The target is a winged helix-turn-helix domain-containing protein from Eubacteriales.

Target sequence: MDKLDYAILNVLQENQCFRKIQAITRNDIMNVLEIKKVTLHRRVNQLVLSGYIAKGLHEGREHTYYITDIGLKLLEEELG

Starting nanobody, numbered sequentially along the chain: QVQLQESGGGLVQAGGSLRLSCAASGRTLIIAAMGWFRQAPGKEREFVATVNWLTDSIVYADFVKGRFTLSRDNAKNMVYLQMNSLKPEDTAVYYCGAAYYAGGRRRVSAMNYWGQGTQVTVSS

In silico complex, binder last:
């Protein structure tokens, strides 16, 4: 976990993306953080595999993501 | 909560140099952008320079024209503003700002935290 990983978790927490219906796309996260699409794609996939974020409802053809309880706990322990 | 502490302001003659420092403490892992803004008397606070903390990309206001250099120390959560070739019109209170998001980091409204400011006065 590095600073970019915590920034992704923080974006989801601050935008109240806690459930499938509240999830946002990679483009939403990319625009907020001003990072390259390829970098974000790899990191998002790793965070899903680790269980810190999960896929939500589709927005058109796009996947959406929300922060899980495990991800929230990690963020609170590292930042709190 | 993030706390920002500026230092390094003061009085300097035109053509001189100053180096400002800003230290972030508290919940610093959430900072995605950090940098400097300034406010002259009777004017609105304006953008000077910010760094995207995730990519190391730096943006400067047009009036800087290479006179100011922003740098950072990642291990200490610090940013520095080296100000060279100072002019009387650079006289202002300089504020350190930090944001959760790098998007819009040229805008005052994008900052989530501010320091108390440090006075820079450039005399003729």

All structures and binding effects here are computed predictions, and none has been tested experimentally.

## Mutant 1: Y101I

Is binding to the target diminished in the Y101I mutant?

Result: Yes, predicted binding is diminished. In the starting design, our baseline, Y101 of CDR3 rests against target V11 and V32 and hydrogen-bonds to target N15. Isoleucine's side chain cannot form that bond, but the mutant has no reliable modeled pose to confirm this as the cause.

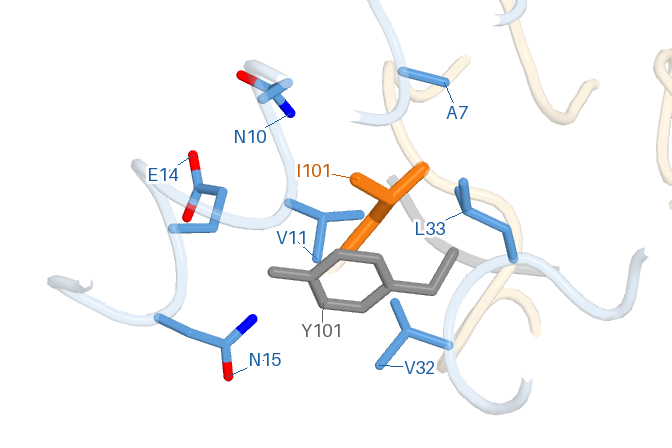
Y101I is shown with the old side chain gray, the new one orange, and target residues, including V11, N15 and V32, blue. Only one of the repeated predictions is pictured each time, with dashes for its possible hydrogen bonds; only those that persist from model to model count as bonds in the text.

## Mutant 2: Y101L

If we introduce Y101L, should we expect the binder to improve?

Result: No, expect a decline. Leucine is hydrophobic but, like isoleucine, lacks tyrosine's ring and hydroxyl. Its placement is uncertain, so we can only infer that those features help in this baseline.

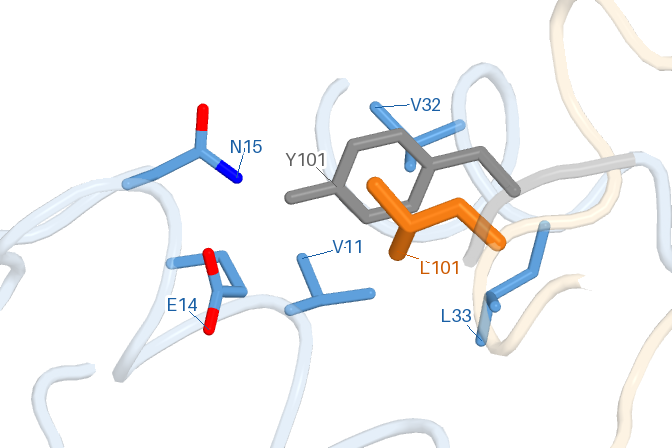
Y101L is shown with target V11, E14, N15, V32 and L33.

## Mutant 3: I30S

The budget covers only mutants that improve binding. Does I30S qualify?

Result: It doesn't; predicted binding goes down. I30 in CDR1 lies against target N10 and L79. A small, polar serine plausibly gives up that packing, although the new contacts cannot be assigned with confidence.

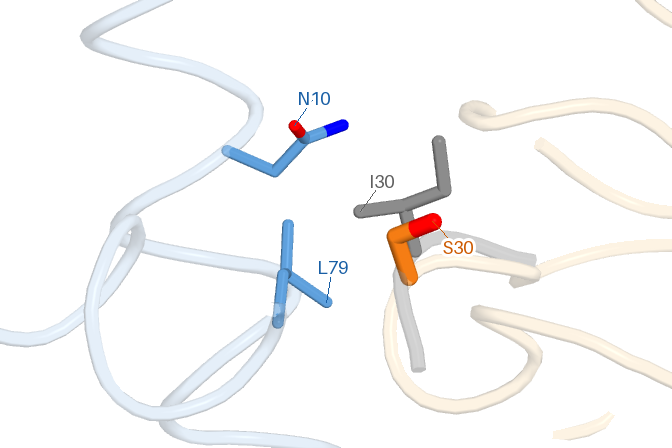
I30S is shown with target N10 and L79.

## Mutant 4: G104N

What happens to binding in the G104N mutant?

Result: It is predicted to go down. G104 in CDR3 only grazes target E34, and the mutant has no dependable pose. Glycine allows backbone shapes that other residues resist, so its value may lie in shaping the loop.

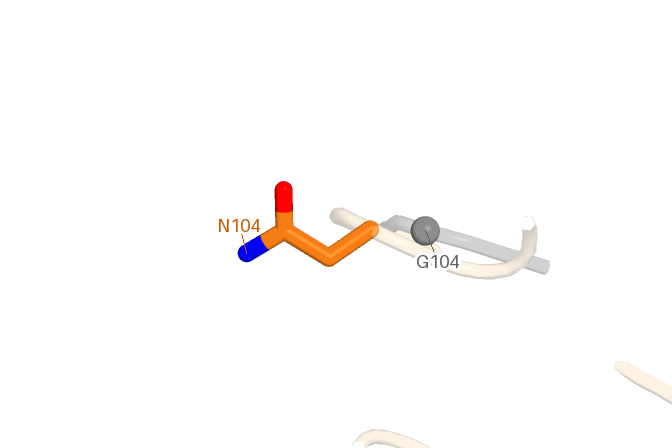
G104N is shown with no target residue near enough to draw.

## Mutant 5: G104H

If we make G104H, do we lose affinity?

Result: Yes, predicted affinity falls. The binding geometry is again unclear. A decline with both histidine and asparagine is consistent with this loop needing glycine's flexibility or small size.

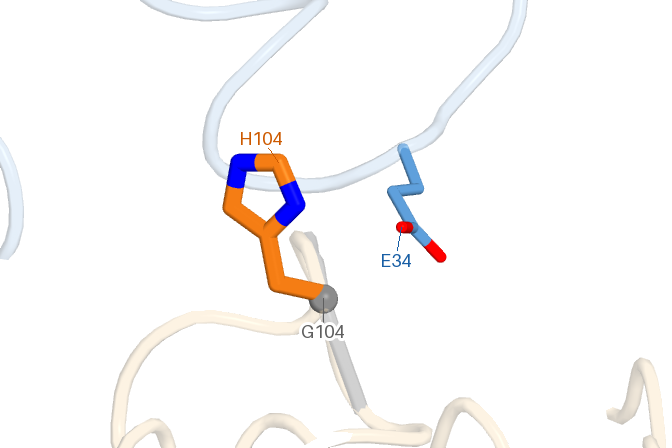
G104H is shown with target E34.

## Mutant 6: A32V/I58T/A102S

Is binding diminished in the A32V/I58T/A102S mutant?

Result: No, predicted binding is enhanced, and this becomes the baseline. In CDR1, the binder's new V32 packs against target L33, which alanine hardly reaches. In CDR3, S102 keeps the backbone hydrogen bond to target V32 and the packing against target E34, while adding a hydrogen bond to that glutamate. Position 58 in CDR2 makes no consistent contact either way.

Meanwhile, binder N52 loses its bond to the backbone of target E34, and binder L54 loses contact with target A7. The gains plausibly outweigh these losses, but no single replacement can take the credit.

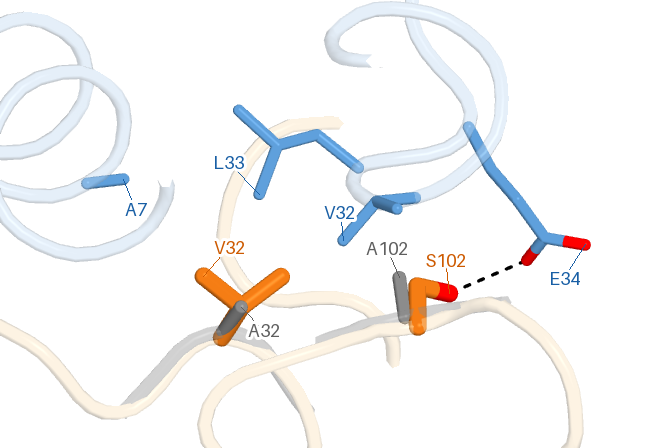
A102S and A32V are shown with target A7, V32, L33 and E34.

## Mutant 7: I30N/V32F/Y101V

Should we expect I30N/V32F/Y101V to improve the binder?

Result: No, expect a steep decline. In the baseline, binder I30 meets target N10 and L79, binder V32 meets target L33, and binder Y101 engages target V11, N15 and V32. Added polarity, added bulk and shorter reach, respectively, could each hurt, but their effects cannot be separated and the pose is unreliable.

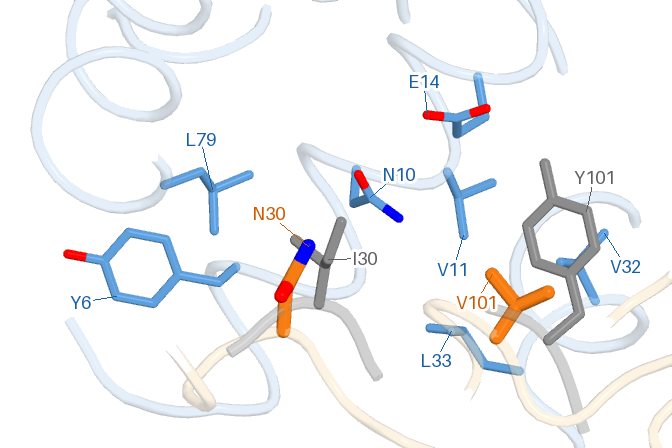
Y101V and I30N are shown with target residues including N10, V11, V32 and L79.

## Mutant 8: W53L

Does W53L qualify for a budget reserved for better binders?

Result: It qualifies; predicted binding goes up, and W53L joins the baseline. W53 in CDR2 leans on target K3, whereas leucine only brushes it. The contacts do not explain the gain, though a smaller side chain may be easier to accommodate.

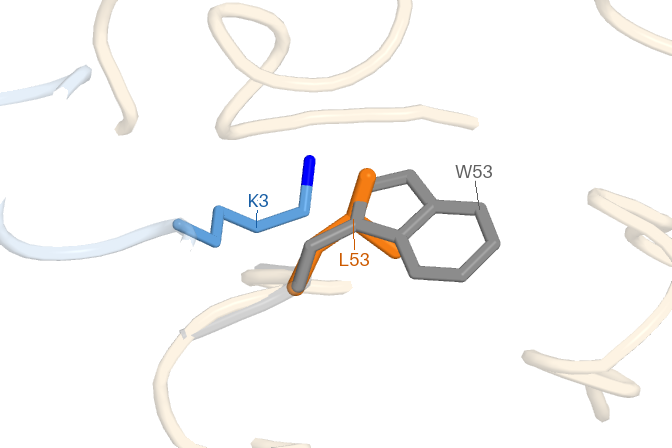
W53L is shown with target K3.

## Mutant 9: Y101I

What happens to binding when Y101I is made in the present baseline?

Result: It is predicted to stay put, and the baseline keeps tyrosine. Isoleucine retains contact with target V32 but loses V11 and the bond to N15, while binder S102 gains packing against target L33. The same replacement is unfavorable in the starting design, so the intervening changes may make the interface less reliant on Y101.

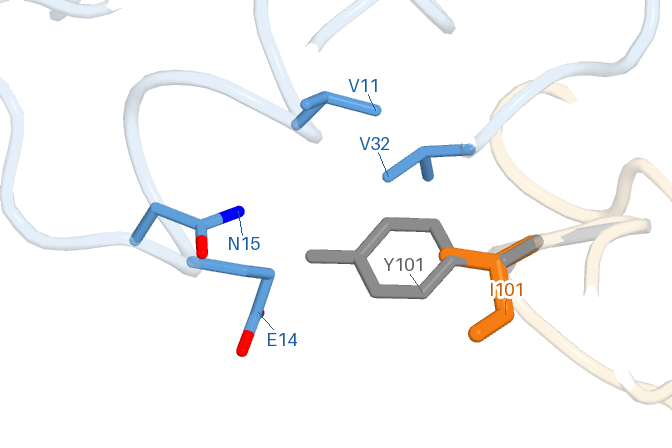
Y101I is shown with target V11, E14, N15 and V32.

## Mutant 10: L29F/L53V/R105N

If we make L29F/L53V/R105N, do we lose affinity?

Result: Yes, predicted affinity falls sharply. In the baseline, L29 of CDR1 sits against target Y6 and bonds through its backbone to target K3, which L53 only skims. R105 of CDR3 forms a salt bridge with target E34, impossible for neutral asparagine. Lost charge pairing or crowding by phenylalanine could contribute, but no trustworthy pose is available and no replacement is isolated.

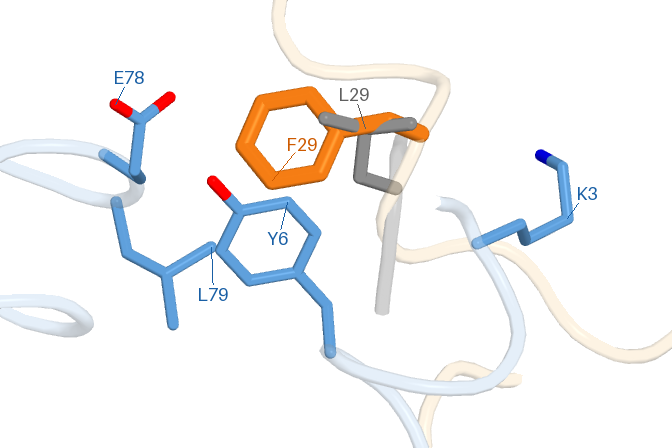
L29F is shown with target K3, Y6, E78 and L79.

## Mutant 11: I31E

Is binding diminished in the I31E mutant?

Result: No, predicted binding is about the same, and the baseline stands. This CDR1 position hydrogen-bonds to target K3 through its backbone, which glutamate does too, probably explaining the tolerance. No salt bridge to the lysine appears, and binder R27 loses its packing against target L79.

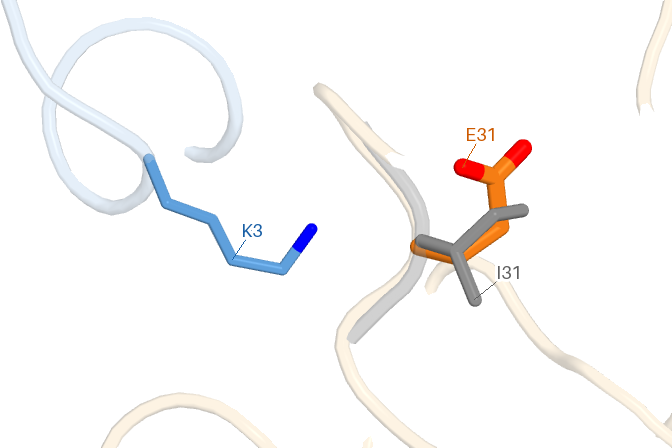
I31E is shown with target K3.

## Mutant 12: G103R

If we introduce G103R, should we expect the binder to improve?

Result: Yes, improvement is expected, and G103R enters the baseline. This CDR3 position keeps its backbone hydrogen bond with target V32 and now also packs against target V32 and E34. Binder S102 gains contact with target L33. Arginine's long side chain probably helps by covering more surface; its charge may suit the nearby glutamate, but it makes no modeled salt bridge.

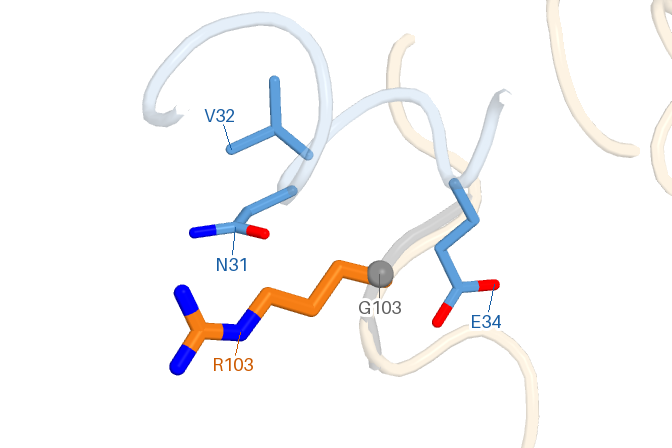
G103R is shown with target N31, V32 and E34.

## Mutant 13: R27G

We can afford only mutants that improve binding. Does R27G qualify?

Result: It doesn't; predicted binding drops steeply. R27 in CDR1 lies against target L79 and hydrogen-bonds to its backbone. Glycine loses both interactions, leaving a faint contact with target E78. This suggests that arginine anchors the loop near the target's C-terminus.

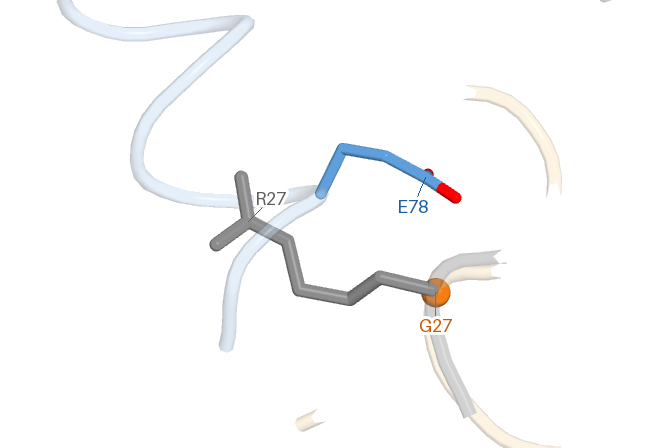
R27G is shown with target E78, with the old binder overlaid on the new pose.

## Mutant 14: R27G/L53I/R105N

What happens to binding in the R27G/L53I/R105N mutant?

Result: It is predicted to fall far below the baseline. The mutant removes the arginines that engage target L79 and E34 and reshapes the side chain beside target K3. Its own contacts are uncertain. R27G is very damaging alone, so this outcome says little about the other replacements.

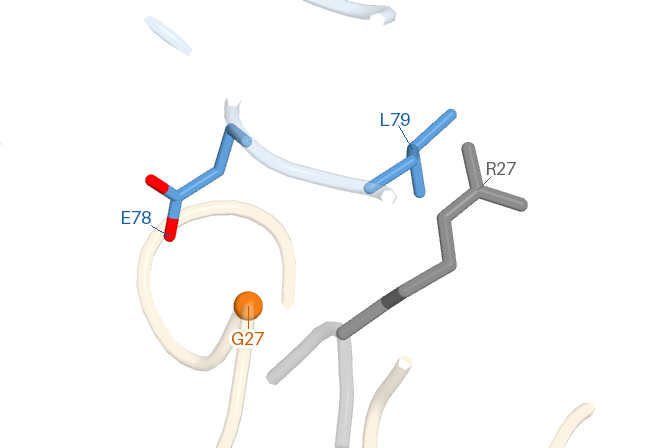
R27G is shown with target E78 and L79.

## Mutant 15: T55A

If we make T55A, do we lose affinity?

Result: No, predicted affinity is kept, and the baseline is unchanged. T55 in CDR2 rests on target I35, whereas alanine only grazes target E34. Binder N52 regains its hydrogen bond to the backbone of target E34, which may offset the lost packing.

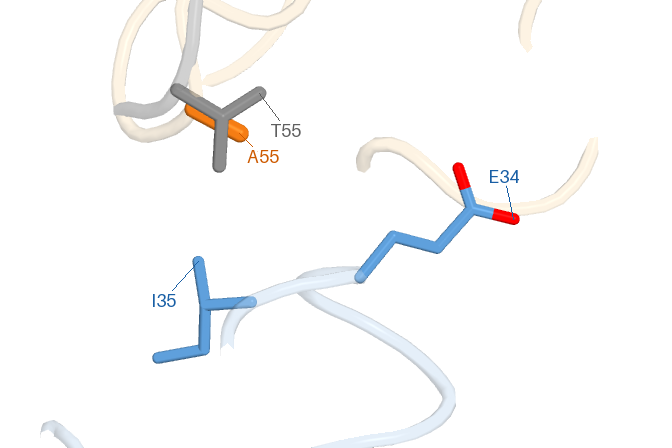
T55A is shown with target E34 and I35.

## Mutant 16: L54V

Is binding diminished in the L54V mutant?

Result: Yes, predicted binding is diminished, so leucine stays. L54 in CDR2 nestles among target K3, L4, L33 and I35. The shorter valine loses L33 while keeping the others, and binder L53 gains packing against target K3. Leucine's reach across this largely hydrophobic patch appears to matter.

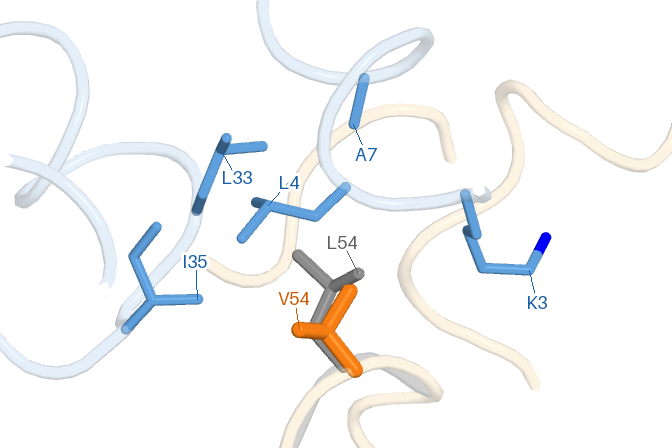
L54V is shown with target K3, L4, A7, L33 and I35.

## What the predictions favor

The best design carries A32V/W53L/I58T/A102S/G103R. It is predicted to bind far better than the starting nanobody, with moderate confidence in its modeled interface.

Final sequence: QVQLQESGGGLVQAGGSLRLSCAASGRTLIIVAMGWFRQAPGKEREFVATVNLLTDSTVYADFVKGRFTLSRDNAKNMVYLQMNSLKPEDTAVYYCGAAYYSRGRRRVSAMNYWGQGTQVTVSS

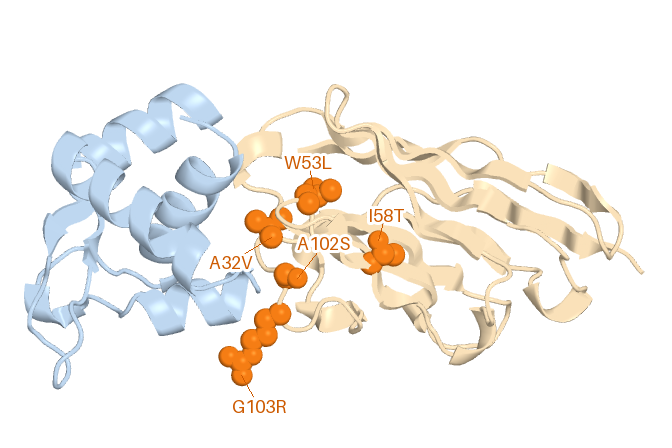
The final complex is shown with the target pale blue, the binder pale orange, and side chains that differ from the start as orange spheres.

In CDR1, the predictions favor arginine at 27 to hold target L79, and hydrophobic L29 and I30 against the surface formed by target Y6, N10 and L79. Binder T28 and I31 bond to target K3 through their backbones, and valine at 32 reaches target L33. In CDR2, leucine is favored over tryptophan at 53 and over valine at 54.

CDR3 engages the target's V32 to E34 stretch through backbone bonds at 102 and 103. The favored combination has a small hydrogen-bonding serine at 102, a long arginine at 103, and R105 paired with target E34. Binder Y100 and Y101 cover target V11, E14 and N15, although the need for tyrosine at 101 depends on the rest of the design.

I31E and T55A are tolerated without predicted benefit. The predictions argue against stripping the side chain from 27, placing a small polar residue at 30, shortening L54, or exchanging G104 for asparagine or histidine.